The target was a WG repeat protein from Marinomonas, possibly a single domain of it. The site combined several strands, the loops around them and one face of a helix, and the binder was a 63-residue minibinder. All the structures and binding effects described here were predicted by computer, and none was measured.

Target sequence: MKPIIPVLLIALSGYVSAANLQPCAFTPKQTEQNPYPEIELFHHCASYQNKHLEISDKHWSKLNFNENQLTTLFTQGQYFYLKPDRSYLSVITYDNGADYFQEGLTRSLLNGKIAFYNHDFELVLATDFDWAWPFQDGVARVCRGCVVTQVNEEHTGLTCGVWGYIDKQGNMIEPLN

Starting binder: MKVVETFILTDPDTGEKVELPVYDDTDPNEPTYLADVEFDGITYALYRRREDGKSRLAIRQVS

Here is the predicted structure of the unmutated complex.
């Protein structure tokens, strides 16, 4: 008697993944007919589930990586940085887009708190703060118990909370007050 | 103020296009908000933002 059970189940897995793709936005590759591309919306492009980002091969082939081997993709209300090896980093939205790199670091959320990642998508500093400004001259202003609000369509406001300053190792330079 | 180019959002399956104006970048009063766009039943808001000294199109999800 021959056991033949596993072969039939493999055939269904690829079919299901295609059905769950959501819209995305990204800047496509430059072409002769589109020499100055900007961000575009695409149907059935990406899925972000269980902290895993899937991007269709059709749309992957259209991504426009810059000279630093980076591009951005927006899906399901979330900005991601992408590298050509399919690595990605979820980042906060700032200035209506993916957070900038400042002093080699960009901001994401890790367990609901601000965390800093480098250009290789490596965690550099996890924090317990609800908000942190970008590092400037090796110092970042941070808060706990603050509420993030949108002051207008371009600007984030912060109210309440206790504020302090940290260095790039997470040491308090000025205590929270 | 004159439109100097158009941003194009294209549905790759149907070819449907949404065109948005681009104003002269030297205008200090150029608005950062551009338009709302409906796509697949989702409302998005389109903006300009400054990136490396250049104005770029950016997007948020409204609904």
């Amino acid at each position: 008697m021959k056991p033949i059970i596993p072969v039939l189940l493999i055939a269904l897995s690829g079919y299901v993944s295609a059905a769950n793709l959501q819209p995305c936005a990204f800047t496509p590759k430059q072409t002769e007919q589109n020499p100055y591309p900007e961000i575009e919306l695409f149907h059935h492009c990406a899925s972000y589930q269980n902290k895993h980002l899937e991007i269709s091969d059709k749309h992957w082939s259209k991504l426009n990586f810059n000279e630093n081997q980076l591009t951005t993709l927006f899906t399901q209300g979330q900005y991601f940085y992408l590298k050509p090896d399919r690595s990605y980093l979820s980042v906060i939205t700032y200035d209506n887009g993916a957070d900038y790199f400042q002093e080699g670091l960009t901001r994401s959320l890790l367990n609901g708190k601000i965390a800093f990642y480098n250009h290789d998508f490596e965690l550099v500093l996890a924090t317990d703060f609800d908000w942190a400004w970008p590092f400037q001259d090796g110092v970042a202003r941070v808060c706990r118990g603050c509420v993030v609000t949108q002051v207008n369509e371009e600007h984030t406001g912060l109210t309440c909370g206790v504020w302090g300053y940290i260095d790039k190792q997470g040491n308090m330079i000025e205590p929270l007050n | 103020m004159k439109v100097v180019e158009t941003f194009i959002l294209t549905d790759p399956d149907t070819g449907e296009k949404v065109e948005l104006p681009v104003y002269d970048d030297t205008d200090p009063n150029e608005p950062t908000y551009l338009a709302d766009v409906e796509f697949d039943g989702i409302t998005y808001a389109l903006y300009r933002r400054r990136e490396d000294g250049k104005s770029r199109l950016a997007i948020r999800q409204v609904s």

Each trial edited the parent sequence, meaning the best design up to that point, and was judged against it.

The first trial combined Ile8Arg and Arg49Asn, and predicted affinity fell sharply. The binder's Ile8 had made no steady contact, but Arg49 had reached along a target loop, hydrogen bonding to the backbone of Tyr94 and Ala98 and lying against Asp95, Gly97 and Tyr100. Asparagine was probably too short for that span, although the variant could not be placed reliably enough to tell.

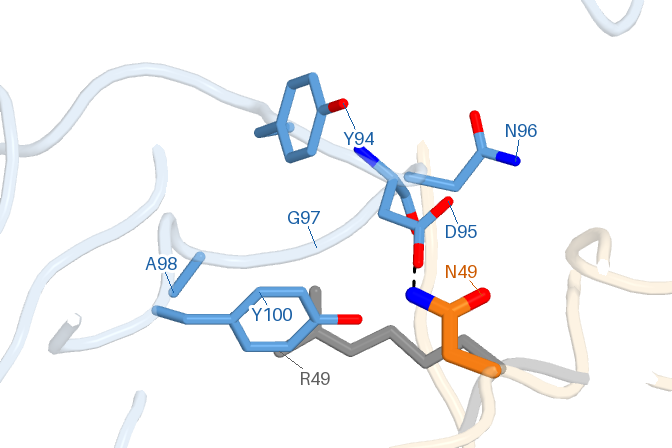
Arg49Asn beside target Tyr94 to Ala98 and Tyr100, with the old side chain gray, the new one orange and target residues blue. Only one of the repeated predictions is pictured each time, with dashes for its possible hydrogen bonds; some don't hold up in repeat predictions, and the text doesn't count them.

Phe39Leu, Ile59Glu and Arg60Leu severely compromised predicted affinity and left the binding mode uncertain. The binder's Phe39 had covered target Pro23, Leu41, Phe42 and His43, while Ile59 had sat among Ala25, Ile39, Leu41 and Phe74. A charge in that greasy patch was a plausible culprit, but the edits also shrank position 39 and removed Arg60's hydrogen bond to target Asn96.

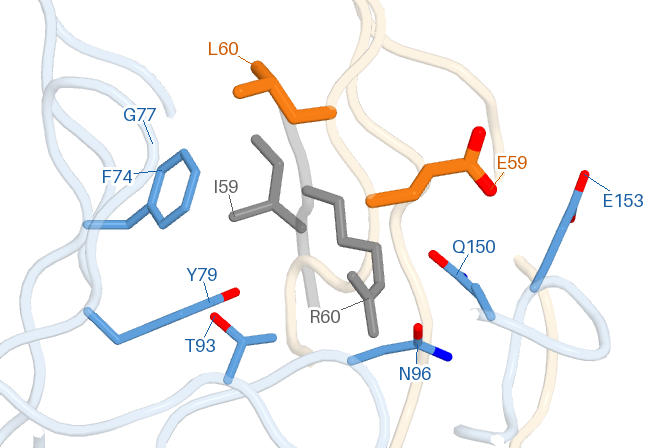
Ile59Glu and Arg60Leu overlaid on the parent's pose, near target Phe74, Tyr79 and Asn96.

The variant with Ile8Val, Phe39Asn and Leu57Phe was expected to bind far less tightly. Small, polar asparagine seemed a poor substitute for a ring against target Pro23 and Phe42, and phenylalanine may have been too bulky where Leu57 had met target Glu38 and Ile39. No dependable complex emerged to test either idea.

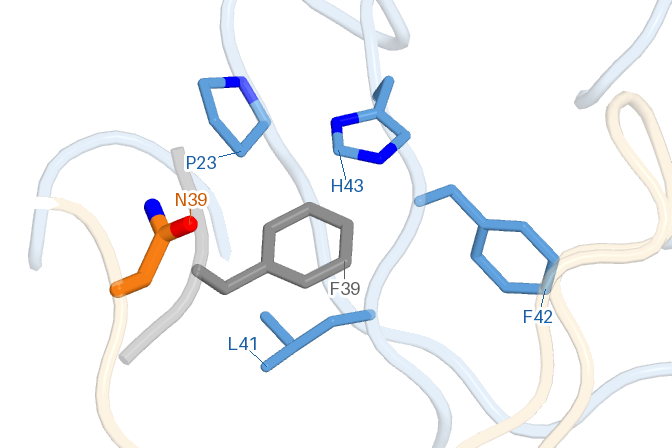
Phe39Asn overlaid on the parent's pose, with target Pro23, Leu41, Phe42 and His43.

With Phe7Met, Thr10Asp and Ile42Val, modelled binding seemed much weaker, and the pose was unresolved. The binder's Phe7 had rested on target Glu38 and Ile42 on target Pro23. Thr10 had only grazed target Glu40, but aspartate there could have brought two negative charges together.

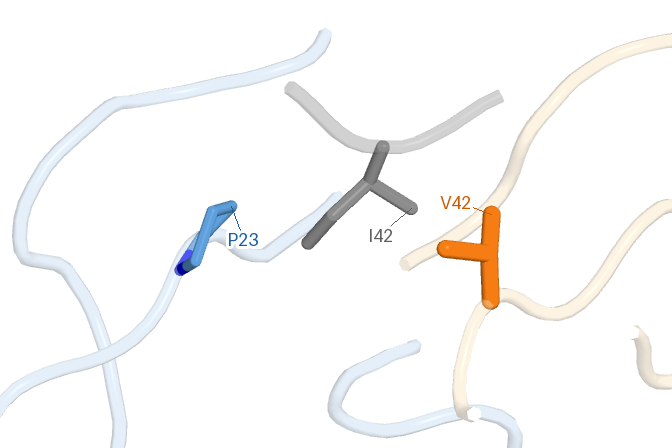
Ile42Val overlaid on the parent's pose, beside target Pro23.

As a result of Thr10Lys and Tyr47Pro, predicted affinity dropped steeply, with no trustworthy placement. Lysine might have suited target Glu40, so suspicion fell more on the proline. It removed a ring that had leaned on target Asn96, and it lacked the backbone NH that normally helps hold a strand in its sheet.

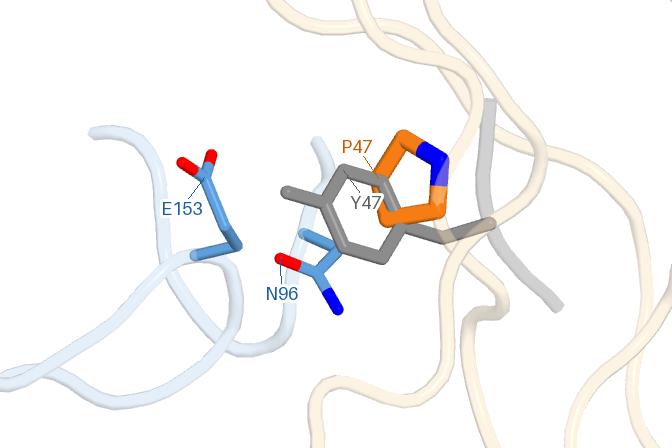
Tyr47Pro near target Asn96 and Glu153.

Asp40Gly with Tyr47Phe also cost a great deal of predicted affinity. The binder's Asp40 had touched target Pro23 and hydrogen bonded to His43, and glycine removed that side chain, while position 47 lost only a hydroxyl. The docking was too uncertain to show which mattered.

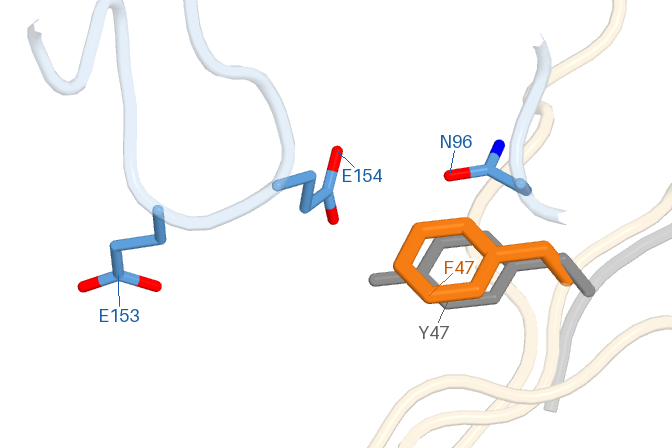
Tyr47Phe with target Asn96, Glu153 and Glu154.

The Asp13Glu and Pro31Asn variant was predicted to bind more tightly. Binder position 13 traded a salt bridge with target Lys58 for contact with His43. Pro31 had made no steady contact, whereas Asn31 hydrogen bonded to the backbone of target Asp95. Nearby, binder Tyr33 replaced Thr32 against target Glu154, and Arg49 lost its bond to Tyr94. The new polar anchor may have helped, though neither edit was isolated. Both entered the parent sequence.

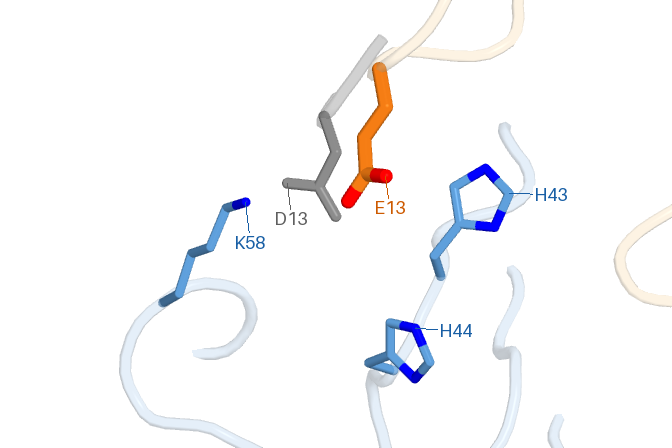
Asp13Glu with target His43, His44 and Lys58.

After Ile8Thr, Glu30Thr and Ser55Ala, binding appeared weaker in the model. Binder positions 8 and 30 had no steady contact before or after, and position 55 lost only a glancing touch on target Glu38. However, the neighboring Arg56 lost its salt bridge to Glu38, which suggested an indirect cost.

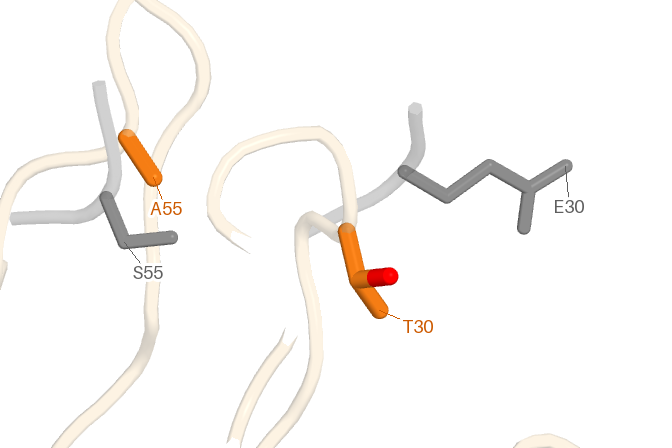
Glu30Thr and Ser55Ala, with no target residue close enough to draw.

Tyr47Arg, Ile59Leu and Arg60Phe lowered computed affinity drastically and gave no reliable pose. In this parent, the binder's Tyr47 had contacted target Asn96, Glu153 and Glu154 and hydrogen bonded to the Glu153 backbone. Arginine's charge might have suited those acids, but the ring was gone, and the other edits altered side chains facing target Phe74 and Asn96.

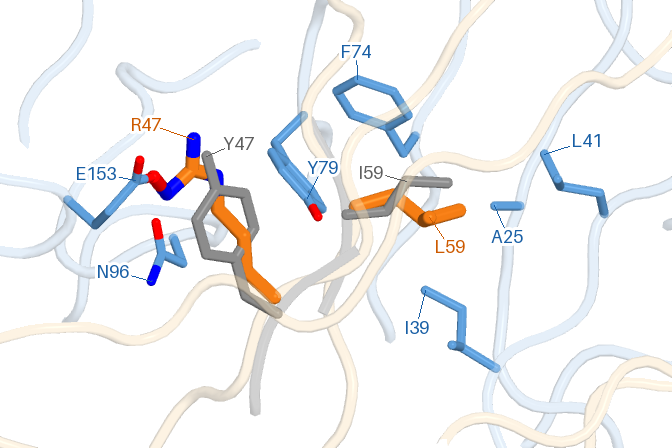
Ile59Leu and Tyr47Arg among target Ala25, Ile39, Leu41, Phe74, Tyr79, Asn96 and Glu153.

Asp40Pro, Tyr47Leu and Ala58Pro greatly weakened predicted binding, leaving the complex poorly defined. The binder's Asp40 had bonded to target His43, and both Tyr47 and Ala58 had bordered target Asn96. Besides changing these contacts, two prolines, one within a strand, may have distorted the binder itself.

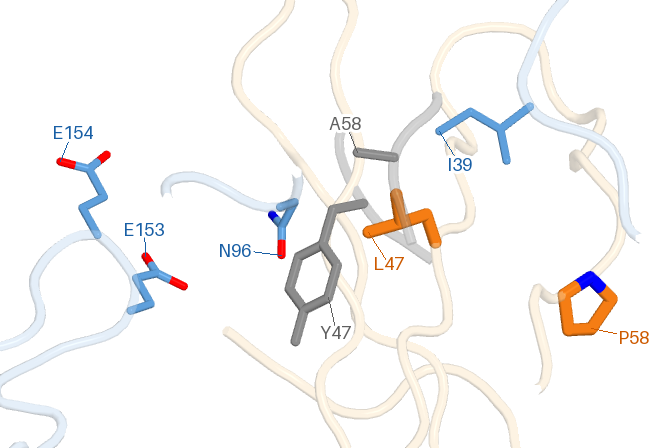
Tyr47Leu and Ala58Pro near target Ile39, Asn96, Glu153 and Glu154.

The Arg49Trp and Leu57His variant was expected to hold the target far more loosely, and its position was unclear. Arg49 had been hydrogen bonding to target Asp95, Ala98 and Tyr100, a network that a rigid indole was unlikely to reproduce. Histidine also put a polar ring where Leu57 had met target Ile39.

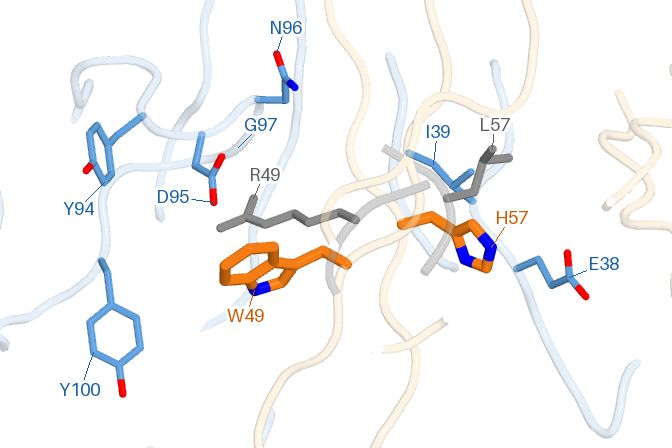
Arg49Trp and Leu57His with target Glu38, Ile39, Tyr94 to Gly97 and Tyr100.

With Asp11Thr and Arg49Leu, modelled binding again looked much weaker. The binder's Asp11 had hydrogen bonded to target His43, and leucine's side chain could make none of Arg49's hydrogen bonds. Two polar anchors were probably disturbed at once, though no credible pose confirmed it.

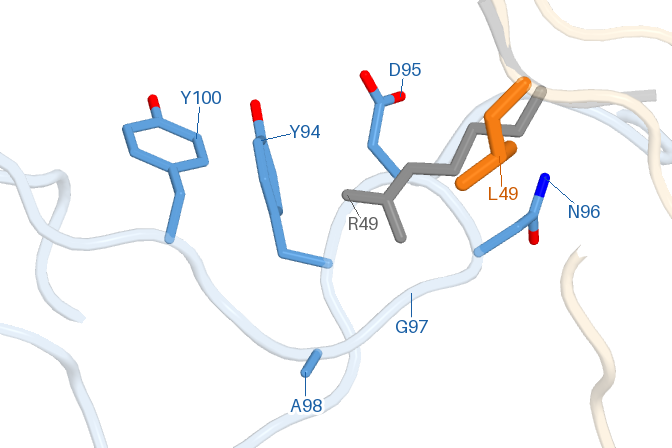
Arg49Leu beside target Tyr94 to Ala98 and Tyr100.

As a result of Pro12Gly, Glu30Thr and Ile42Lys, predicted affinity rose greatly. Pro12 had rested on target Phe42, whereas Gly12 made a backbone-to-backbone hydrogen bond with target Leu41. Binder Thr10 gained another such bond to Leu41 and a contact with Glu40, and Leu9 settled against Leu41. Replacing the rigid proline seemed to let this stretch pair with the edge of the target's strand.

Lys42 kept the contact with target Pro23, presumably through its hydrocarbon stem, and Thr30 still made no steady contact. A few interactions disappeared, including binder Asp40's hydrogen bond to His43. The backbone pairing was the likeliest explanation, but the three edits were tested together, and all were carried forward.

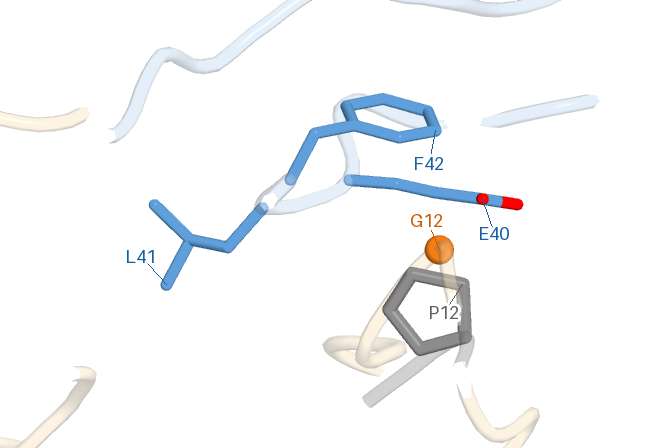
Pro12Gly with target Glu40, Leu41 and Phe42.

Gly12Phe and Glu13Ile badly compromised predicted affinity, and no convincing complex formed. By now the binder's Glu13 had been touching target Phe42, hydrogen bonding to His59 and the His43 backbone, and forming a salt bridge with Lys58. Isoleucine offered no such polar chemistry, and a bulky residue 12 may have obstructed the backbone pairing.

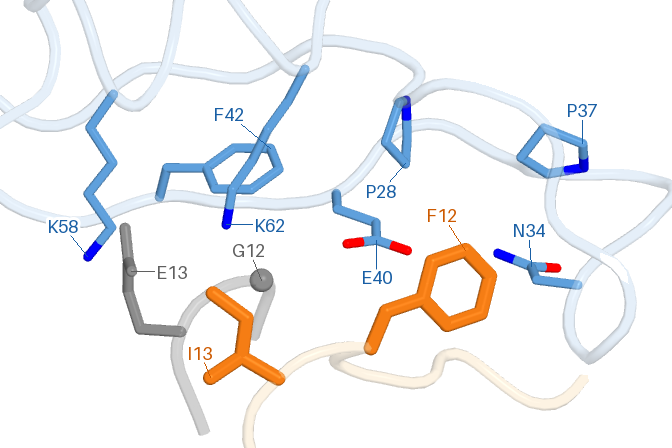
Glu13Ile and Gly12Phe overlaid on the parent's pose, near target Glu40, Phe42, Lys58 and Lys62.

The Arg49Thr, Ile59Leu and Arg60Ala variant was predicted to bind less tightly. Thr49 merely brushed target Asp95, giving up the arginine's whole network, and Ala60 lost the hydrogen bond to Asn96. Leu59 stayed in the hydrophobic patch, exchanging target Leu41 for Ile39 and keeping its backbone bond to Tyr79. Binder Leu57 lost its backbone bond to Glu38. Shortening the two arginines seemed the larger cost.

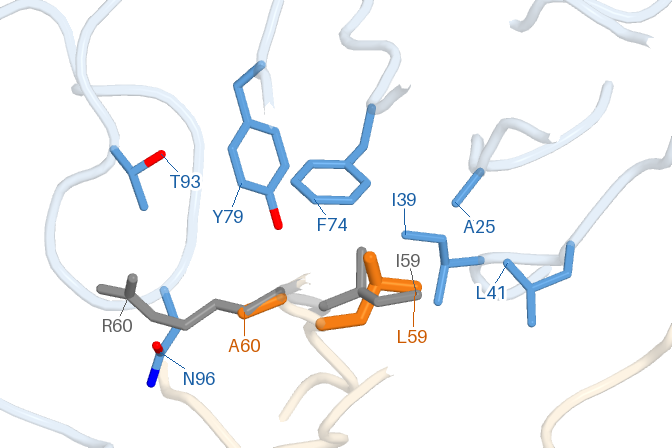
Ile59Leu and Arg60Ala among target Ala25, Ile39, Leu41, Phe74, Tyr79 and Asn96.

With Glu13Asp, Asn31Pro and Glu51Arg, modelled binding seemed about as strong as before, and the parent sequence was retained. Asp13 kept the bonds to target His43, Lys58 and His59, so either acid apparently fitted. Pro31 lost the hydrogen bond to target Asp95, and Arg49 lost part of its network. Arg51's fuller contact with target Tyr100 and Asp40's restored bond to His43 may have compensated.

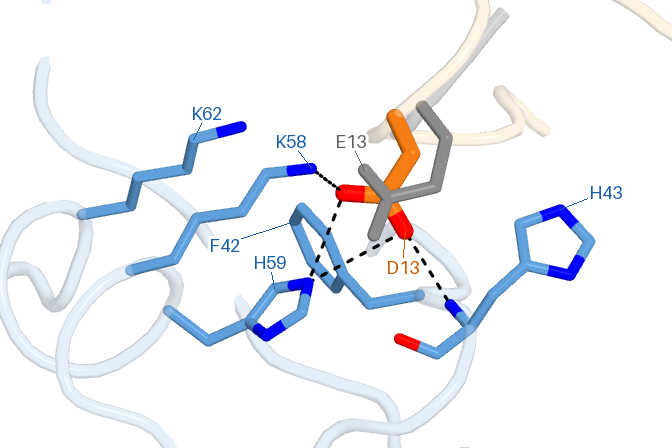
Glu13Asp with target Phe42, His43, Lys58, His59 and Lys62.

As a result of Phe7Lys, Phe39Met and Arg50Trp, predicted affinity decreased. Lys7 gained a salt bridge with target Glu38, and Met39 touched the same four residues as the ring had, though perhaps less snugly. Trp50 lost the backbone hydrogen bond to target Tyr100. Arg49's network also thinned, but it had done so in the previous trial without a net penalty, so the contacts explained this result only partly.

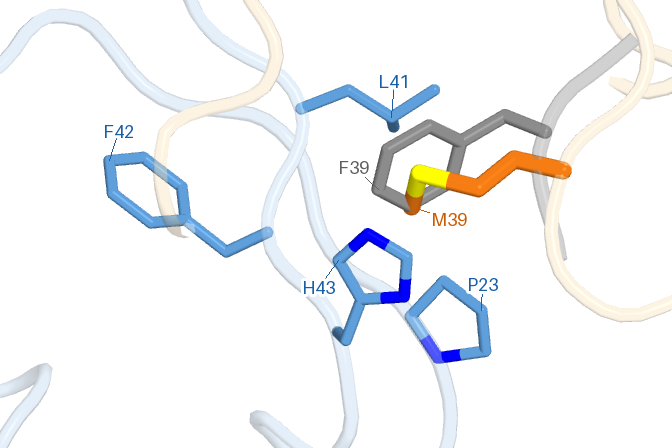
Phe39Met with target Pro23, Leu41, Phe42 and His43.

The best design overall came from the thirteenth trial. It carried Pro12Gly, Asp13Glu, Glu30Thr, Pro31Asn and Ile42Lys, had a confidently modelled interface, and was predicted to bind far better than the start.

Final binder: MKVVETFILTDGETGEKVELPVYDDTDPNTNTYLADVEFDGKTYALYRRREDGKSRLAIRQVS

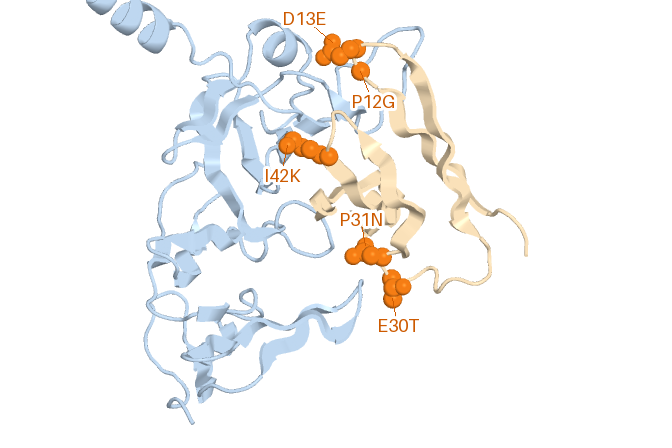
The final complex, with the target pale blue, the binder pale orange and side chains that differ from the start as orange spheres.

Since every trial changed several residues, the lessons for single positions remained inferences. The predictions favored a binder backbone free to pair with target Leu41, here through Thr10 and Gly12, followed by an acid at 13 facing target His43, Lys58 and His59. They favored hydrophobic cover for the patch around target Pro23, Ala25, Leu41, Phe42 and Phe74, supplied by binder Phe39, Tyr44 and Ile59.

Along the target loop from Tyr94 to Tyr100, the preferred designs kept the long, hydrogen-bonding Arg49 and Arg60, with Tyr47 against Asn96. Every variant that replaced one of those three fared worse. Binder Arg56 and the Leu57 backbone secured target Glu38, while positions 31 and 42 seemed more adaptable. The predictions argued against charged or polar residues at 39 and 59, a bulky residue at 12, loss of the acid at 13, and prolines within the binder's strands.